# Side-chain swaps in a nanobody designed against CyaY

The target was the iron-sulfur cluster assembly protein CyaY from Pseudomonadota: MDEATFLVAAEATMQQLEAAIEMAAEAADVDVDIDLQAGGVLQLTFEDDSQIIINRHAVAREIWVAARSGGFHFRPEGNQWRGTRDGQDLWSMLTTLISQQVGTTLKLIR

The starting nanobody (VHH) was: QVQLVETGGGLVQAGGSLRLSCATSGFTSRNTDLGWYRQAPGKERELVASIFDGGYINYADSVKGRFTISRDNAKNTISLEMNSLKPDDTAVYYCNIYNLLNGDGDNWGQGTQVTVSS

Predicted complex (target, then binder):
Amino acid sequence: MDEATFLVAAEATMQQLEAAIEMAAEAADVDVDIDLQAGGVLQLTFEDDSQIIINRHAVAREIWVAARSGGFHFRPEGNQWRGTRDGQDLWSMLTTLISQQVGTTLKLIR
Amino acid sequence: QVQLVETGGGLVQAGGSLRLSCATSGFTSRNTDLGWYRQAPGKERELVASIFDGGYINYADSVKGRFTISRDNAKNTISLEMNSLKPDDTAVYYCNIYNLLNGDGDNWGQGTQVTVSS
């Protein structure tokens, strides 16, 4: 995938994630500060001041996620984003990470 | 203020080993991925291995099982142990620091040449 196509796909994904996370937090009545910055960094801040940070890395052609449990890398595969270590879906991984951070199961709707 | 110095490159025969080292300074480790990248002639720079804050490690598929990244916080170094080297591993290897909050940090070392001959 060339850089321009990657950036378009990654930016669309970041916008979809922002909207889905906002809706899930509202539906579950949890307080999450959700900030998609002009540079394309999606930053989640939780009540205990912990963070999940999502960004794209153009050189790697990947979406990277920083969370309490580690740094996760996702590569495009068709219309999906798959973990480079274990093939896990980006949306499933974020559902897990966010649910762990807030202490209840959230449902991210694509 | 960020400083990166790569060492350990050289010429090696296929099947051989090399250890690269990168001296780092002038950065904060929170939300930071330290990585080795490489650029072969006529190719774009690619990620080889990275180690995230807290020790979480990612490898490119082409090097899994052959390369090992490690970090020594006391010495402010990251290392790349390269085993079972192949001619396709020939490239300039770069150390890099990437902070996820800044997104576009361009903190590259000067690179070290690795040449693998048959």
């Amino acid at each position: 995938m060339d850089e321009a196509t990657f950036l378009v796909a990654a930016e669309a994904t970041m916008q979809q994630l922002e909207a889905a996370i906002e809706m899930a937090a509202e539906a579950a009545d949890v307080d999450v500060d959700i900030d998609l910055q002009a540079g394309g960094v999606l930053q989640l801040t939780f009540e205990d001041d912990s963070q999940i940070i999502i960004n794209r890395h153009a050189v790697a052609r990947e979406i990277w996620v920083a969370a309490r449990s580690g740094g996760f890398h996702f590569r495009p595969e068709g219309n999906q984003w798959r973990g480079t270590r274990d093939g896990q879906d980006l949306w499933s991984m974020l559902t897990t990470l966010i649910s762990q951070q807030v202490g209840t199961t959230l449902k991210l709707i694509r | 203020q960020v400083q990166l110095v790569e060492t350990g490159g050289g010429l090696v025969q296929a099947g051989g080993s090399l250890r690269l080292s990168c001296a780092t300074s002038g950065f904060t480790s929170r939300n930071t991925d330290l990585g080795w990248y490489r650029q072969a002639p006529g190719k774009e720079r690619e990620l080889v291995a990275s180690i995230f804050d807290g020790g979480y490690i990612n490898y490119a598929d082409s090097v899994k099982g052959r390369f090992t990244i490690s970090r020594d916080n006391a010495k402010n170094t990251i290392s790349l142990e390269m085993n079972s080297l192949k001619p396709d591993d020939t490239a300039v290897y770069y150390c890099n620091i990437y902070n996820l909050l800044n997104g576009d940090g361009d903190n590259w070392g000067q690179g070290t040449q690795v040449t693998v001959s048959s």

Residues are numbered sequentially along each chain, not by an antibody scheme. All structures and binding effects here are computed predictions, and none was measured.

The site lay mainly on the target's strands and adjoining loops. The binder's CDR3 reached target Asn55, His57 and Trp64 through Tyr98, with Leu100 alongside. Its CDR2 covered target Gly70 to His73 and Arg85, while CDR1 touched target Ile53, Trp64 and His73. Framework residues met target His57, Val59 and Arg61. Each mutant was made from, and compared with, the best design so far, called the working design.

## D33Q, Y56R and Y98H

Following D33Q, Y56R and Y98H, the binder was predicted to bind far more weakly. Binder Gln33 kept the hydrogen bond to target His73, and His98 still bonded to target Asn55 but no longer to the backbone of target Arg56. In CDR2, the new arginine put a positive charge beside target Arg85, where tyrosine had made a hydrogen bond. Repulsion probably contributed, though the swaps were not separated. The starting design stayed.

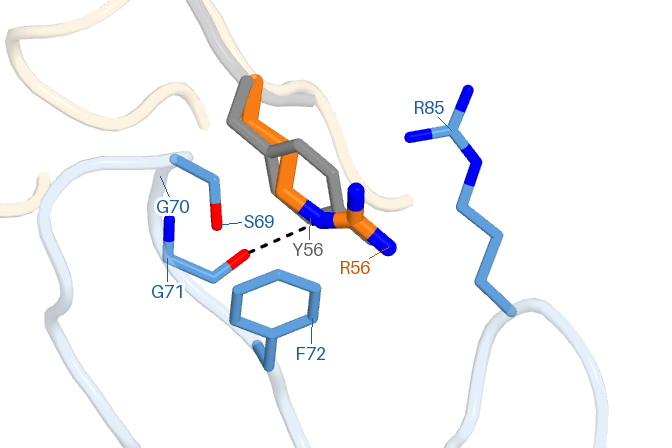
Y56R near target Gly70, Gly71, Phe72 and Arg85, with the old side chain in gray, the new one in orange and target residues in blue. Here and below, any dashes link polar atoms that lie close in one sampled model; the text follows the consensus of the predictions, so the two can differ.

## F52L, Y56F and Y98L

With F52L, Y56F and Y98L under evaluation, the prediction was a far looser binder, and none was kept. The mutant could not be placed reliably. On chemistry alone, it lacked the ring that binder Phe52 had laid against target Ala66, Gly70 and Gly71, and the hydroxyls of both interface tyrosines.

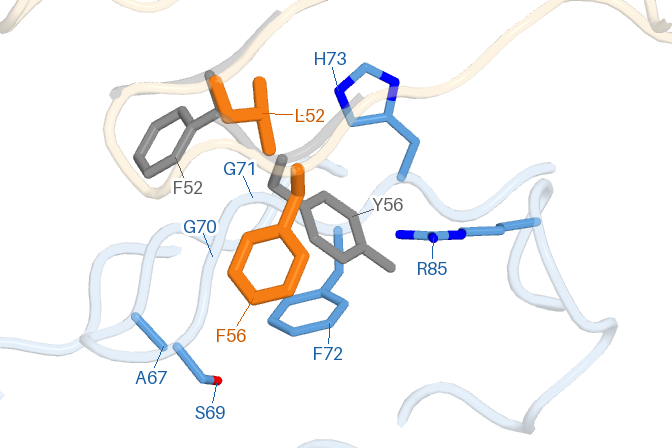
Y56F and F52L, overlaid on the earlier design's pose, near target Gly70, Gly71, His73 and Arg85.

## D33S and F52L

The D33S and F52L mutant showed reduced predicted binding and was set aside. Binder Ser33 still touched target Trp64 but lost the hydrogen bond to His73. Leu52 shifted from target Ala66 and Gly70 toward Trp64 and His73, and binder Tyr56 lost its bond to target Arg85. The smaller side chains may have seated CDR2 less well.

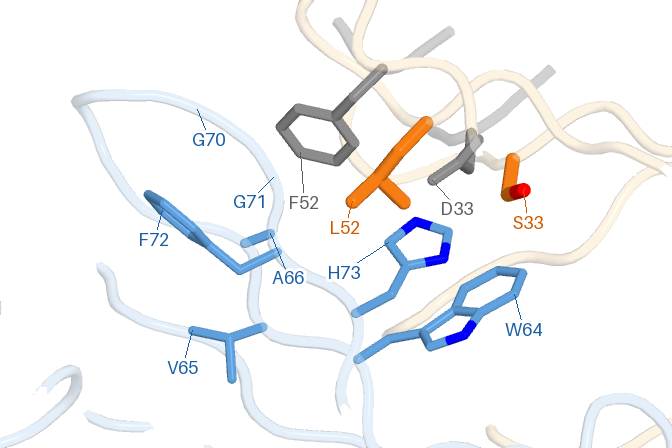
F52L and D33S beside target Trp64, Ala66, Gly71 and His73.

## F52L, N58G and G103A

After F52L, N58G and G103A, modelled binding was much weaker, with no trustworthy pose, and the swaps were dropped. Binder Asn58 had hydrogen-bonded to target His73 and the Gly71 backbone, which glycine has no side chain to do. Its share of the loss could not be separated from the others.

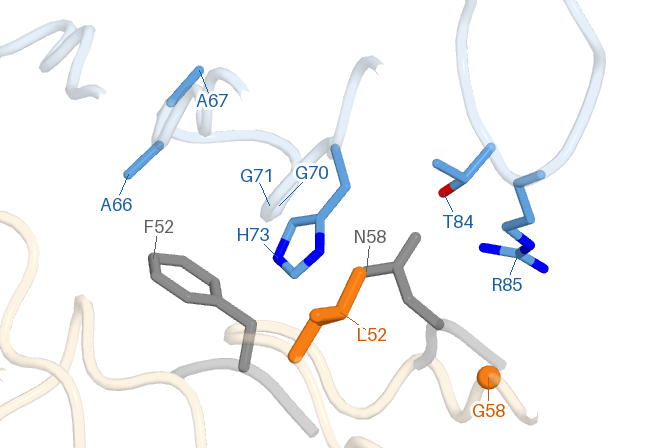
F52L and N58G near target Ala66, Gly71 and His73.

## Y98R and L100F

Evaluating Y98R with L100F gave a far looser predicted binder, which was discarded. Its position on the target was uncertain. Binder Tyr98 had combined ring contact at target His57 and Trp64 with hydrogen bonding, which a flexible, charged arginine might not reproduce. Phenylalanine also added bulk where Leu100 had met target Trp64 to Ala66.

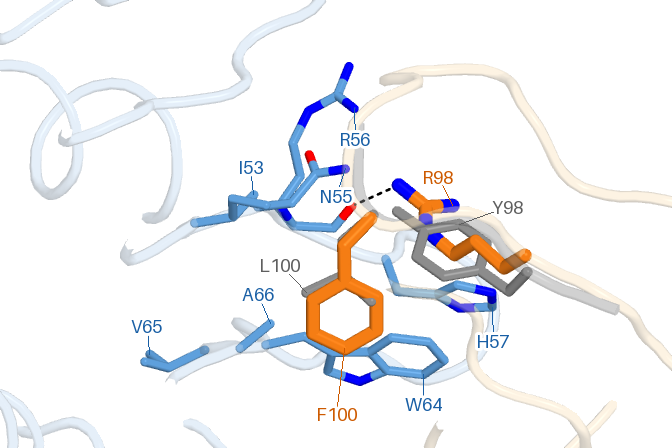
L100F and Y98R beside target Asn55, His57, Trp64 and Ala66.

## R30S, F52V and Y56Q

The R30S, F52V and Y56Q mutant showed sharply reduced computed binding and was not kept. No dependable complex emerged. Binder Arg30 had only grazed target Gln51, so the likelier cause was removing both CDR2 rings from the target's Gly70 and Gly71 surface.

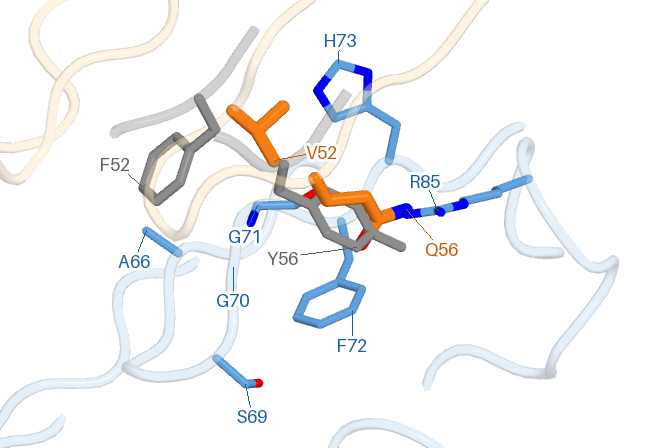
Y56Q and F52V, superimposed on the earlier design's pose, near target Gly70, Gly71 and Arg85.

## D33V and G105L

Following D33V and G105L, the binder was predicted to bind more strongly. Binder Val33 stayed against target Trp64 but gave up the hydrogen bond to His73, which gained binder Ser50 as a partner. In CDR3, Leu105 rested on target His57 and Val59, where glycine had made no lasting contact. Both swaps put nonpolar carbon against ring or aliphatic surfaces, so either could have helped. This became the working design.

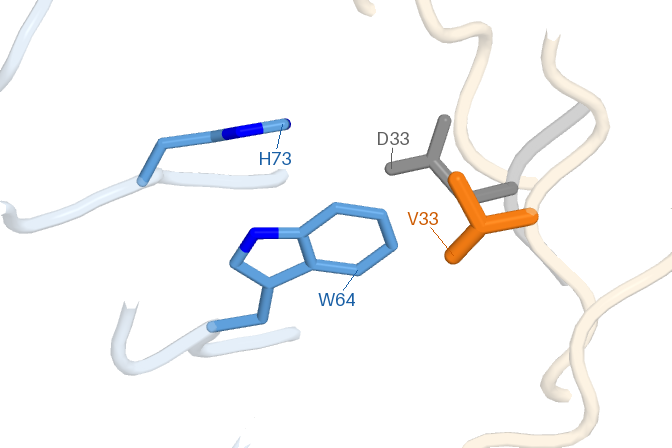
D33V beside target Trp64 and His73.

## F52V, Y98Q and G103P

When F52V, Y98Q and G103P were evaluated, the binder came out far looser in the prediction, and the working design stood. No pose was reliable. Binder Phe52 and Tyr98 had both leaned on target Trp64, so losing their rings was a plausible cause, as was proline's constraint on CDR3.

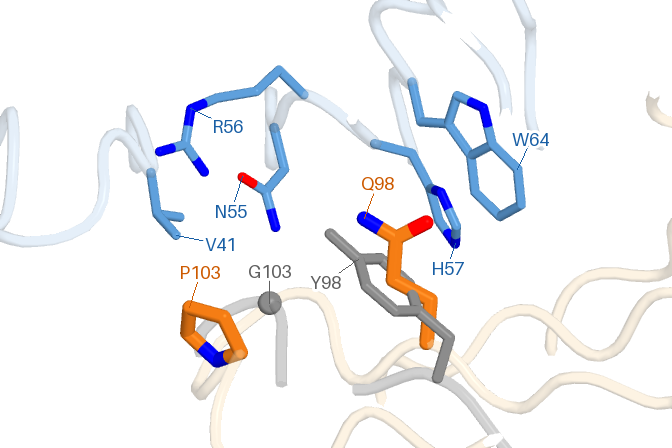
Y98Q and G103P near target Val41, Asn55, His57 and Trp64.

## Y56D

The Y56D mutant showed improved predicted binding. Binder Tyr56 had lain across target Gly70 to Phe72 and hydrogen-bonded to Arg85. Aspartate gave up the Phe72 contact but formed a salt bridge with Arg85 and a hydrogen bond to the Gly71 backbone. As this swap was made alone, it suggested that a complementary charge was worth more here than a large ring. It was carried forward.

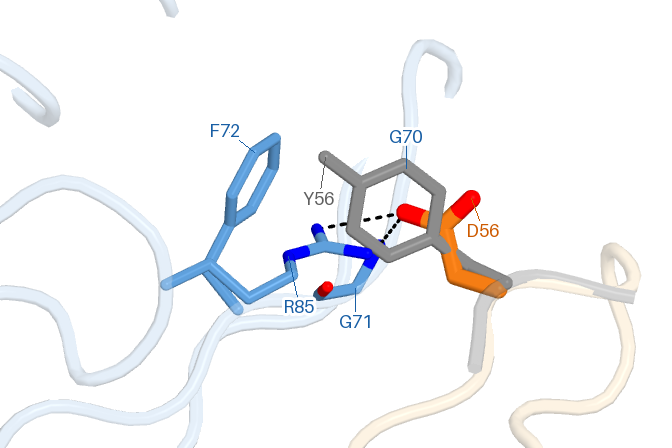
Y56D beside target Gly70, Gly71, Phe72 and Arg85.

## N31R, S50R and I57V

With N31R, S50R and I57V, the binder was expected to bind far more weakly, and the swaps were rejected. The complex could not be modelled with confidence. Binder Ser50 had hydrogen-bonded to target His73, and a long arginine may have crowded that spot, although Arg31 also replaced a residue touching target Ile53.

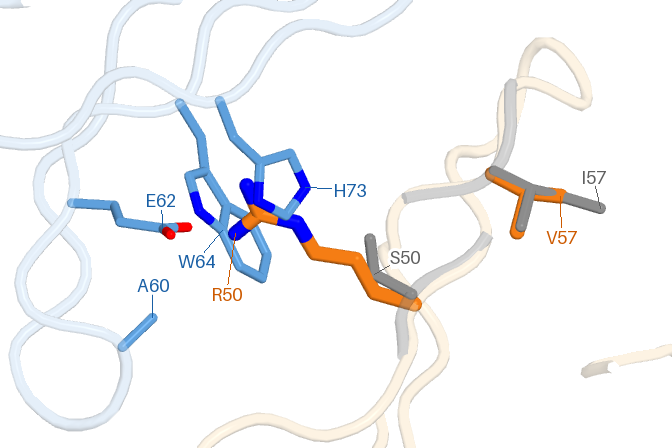
S50R and I57V, laid onto the earlier design's pose, near target Glu62, Trp64 and His73.

## D56K, G103P and L105Y

Evaluation of D56K, G103P and L105Y predicted a much looser binder, so none was retained. Binder Lys56 turned the salt bridge with target Arg85 into a meeting of like charges. Pro103 reached target Val41, but Tyr105 merely brushed target Arg56, abandoning leucine's patch from His57 to Val59. Either loss could have been costly.

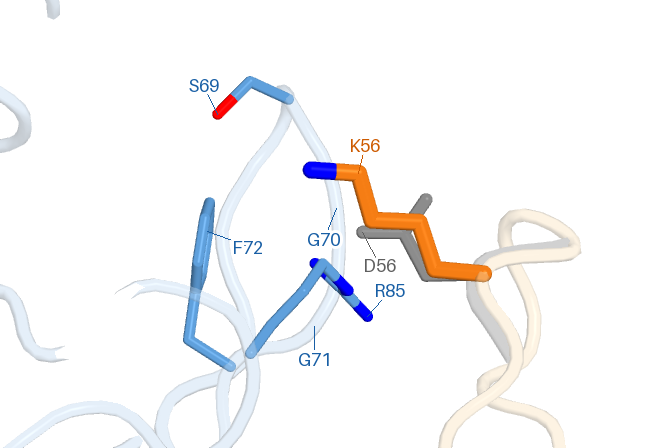
D56K near target Gly70, Gly71 and Arg85.

## N31T and Y98H

The N31T and Y98H mutant showed lower predicted binding and was left behind. Binder Thr31 touched target Ile53 as asparagine had. His98 stayed against target His57 and Trp64 but lacked tyrosine's hydrogen bonds to Asn55 and the Arg56 backbone, and binder Leu105 slipped off target Val59. The shorter ring at 98 seemed the likelier cause.

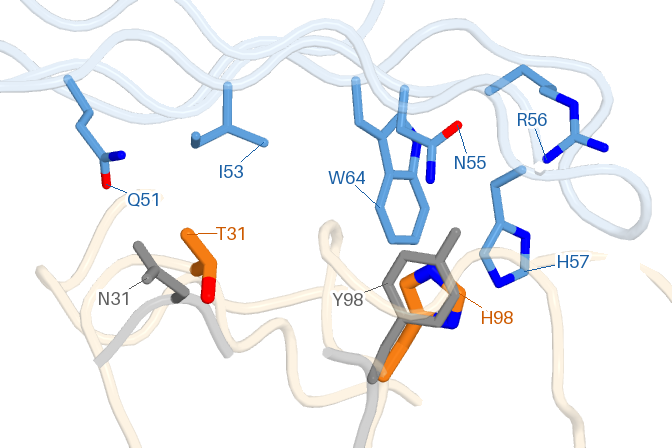
Y98H and N31T beside target Ile53, Asn55, Arg56, His57 and Trp64.

## F52Y, Y98S and L105E

After F52Y, Y98S and L105E, predicted binding was far weaker, and the working design was unchanged. Binder Tyr52 lost phenylalanine's contacts with target Trp64 and His73. Ser98 scarcely reached target His57, and the charged Glu105 held no stable contact where leucine had covered target Val59. Much of the nonpolar interface had gone at once.

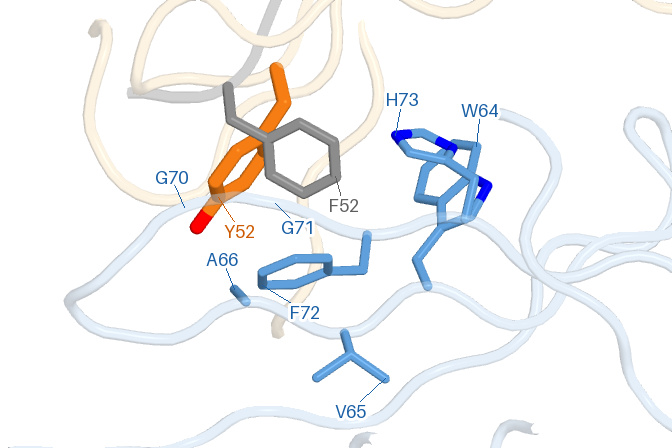
F52Y near target Trp64, Ala66, Gly71 and His73.

## S50R, Y98W and L105G

Evaluated together, S50R, Y98W and L105G gave a far looser modelled binder, without a credible pose, and were dropped. Glycine removed the binder side chain that had covered target His57 and Val59. Tryptophan kept a ring at 98 but not the hydroxyl, and Arg50 again replaced a small partner of target His73. No single cause could be assigned.

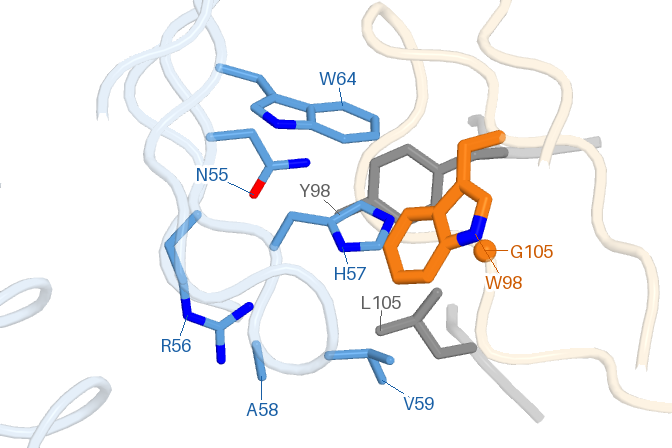
Y98W and L105G near target Asn55, His57, Val59 and Trp64.

## T32G, F52W and N102R

The T32G, F52W and N102R mutant showed stronger predicted binding and became the working design. Binder Trp52 kept phenylalanine's contacts with target Trp64, Ala66, Gly71 and His73 and added a hydrogen bond to His73, which an indole NH allows. Position 32 still had no persistent contact, and position 102 still only skimmed target Val41. Tryptophan was thus the likeliest contributor, though it was never tested alone.

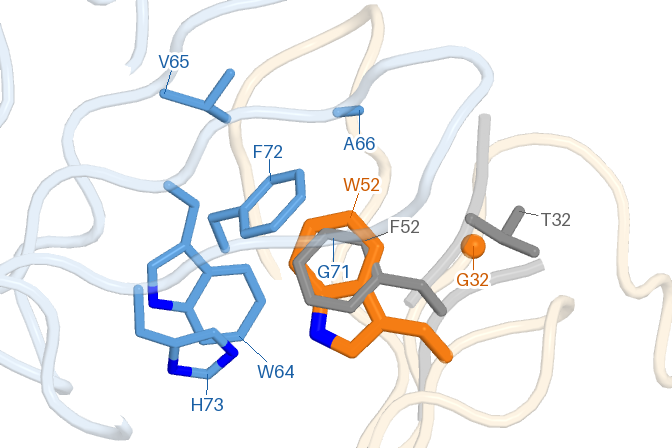
F52W and T32G near target Trp64, Ala66, Gly71 and His73.

## I57M, L100Y and G103S

Following I57M, L100Y and G103S, the binder was predicted to bind more weakly, and the swaps were not adopted. Binder Met57, like isoleucine, hardly touched target Arg85. Tyr100 added contact with target Ile53, and Ser103 bonded to the target's Arg56 backbone. However, binder Asp56 lost its salt bridge with target Arg85, which may have outweighed these gains.

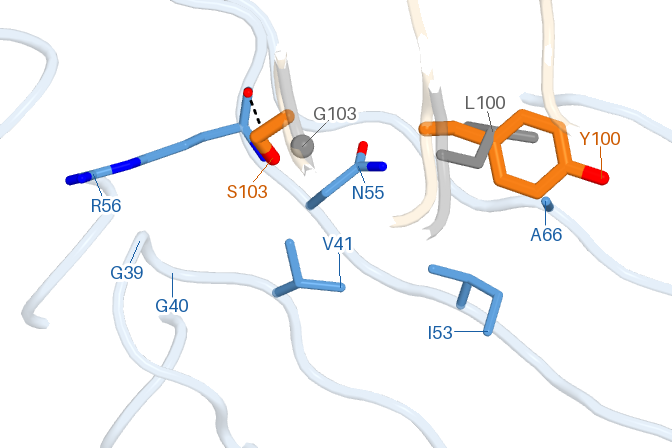
L100Y and G103S near target Val41, Ile53, Asn55, Arg56 and Ala66.

## N31Y

With N31Y under evaluation, the binder was predicted to be about as tight as the working design, which was retained. Binder Asn31 had by now no consistent target contact, and tyrosine reached target Ile53. The contacts did not explain why this brought no gain.

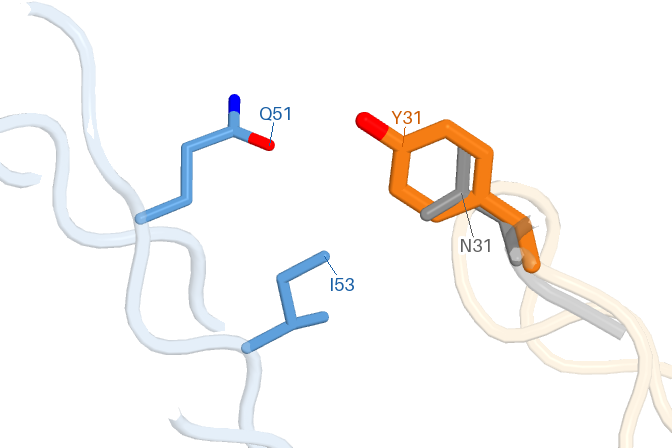
N31Y beside target Gln51 and Ile53.

## The final design

The best design overall carried T32G, D33V, F52W, Y56D, N102R and G105L. It had a confidently modelled interface and was predicted to bind far better than the starting nanobody.

Its sequence was: QVQLVETGGGLVQAGGSLRLSCATSGFTSRNGVLGWYRQAPGKERELVASIWDGGDINYADSVKGRFTISRDNAKNTISLEMNSLKPDDTAVYYCNIYNLLRGDLDNWGQGTQVTVSS

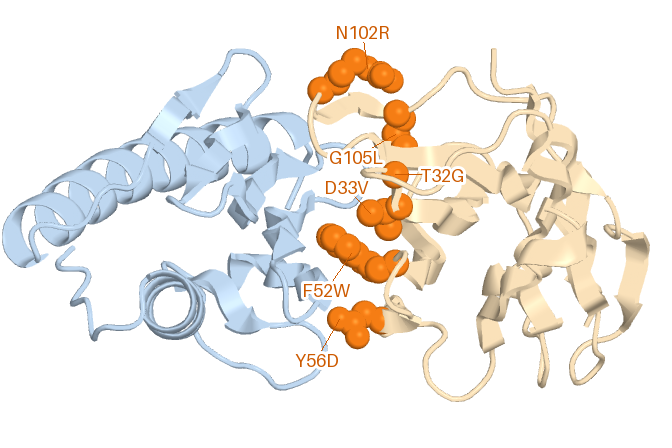
The whole final complex, with the target in pale blue, the binder in pale orange and side chains that differ from the start as orange spheres.

## What the predictions favor against CyaY

The clearest preference was for a negative charge at binder position 56, facing target Arg85. Aspartate alone improved predicted binding, whereas arginine and lysine appeared only in much poorer mutants.

Around target Trp64 and His73, the predictions favored tryptophan at binder position 52 and valine at 33, with small polar Ser50 and Asn58 supplying hydrogen bonds. Along target Asn55 to Val59, they favored binder Tyr98, with both ring and hydroxyl, and nonpolar Leu105. Binder Leu100 added a backbone hydrogen bond to target Asn55. The unchanged framework contributed Tyr37 against target His57 and Val59, and salt bridges from Glu44 and Asp61 to target Arg61 and Arg75, respectively.

The predictions argued against positive charge at binder position 56, arginine at 50, leucine or valine at 52, and replacing Tyr98 or Leu105. These cautions are tentative, because each came from mutants with several swaps. Extra contact between binder position 31 and target Ile53 brought no predicted benefit.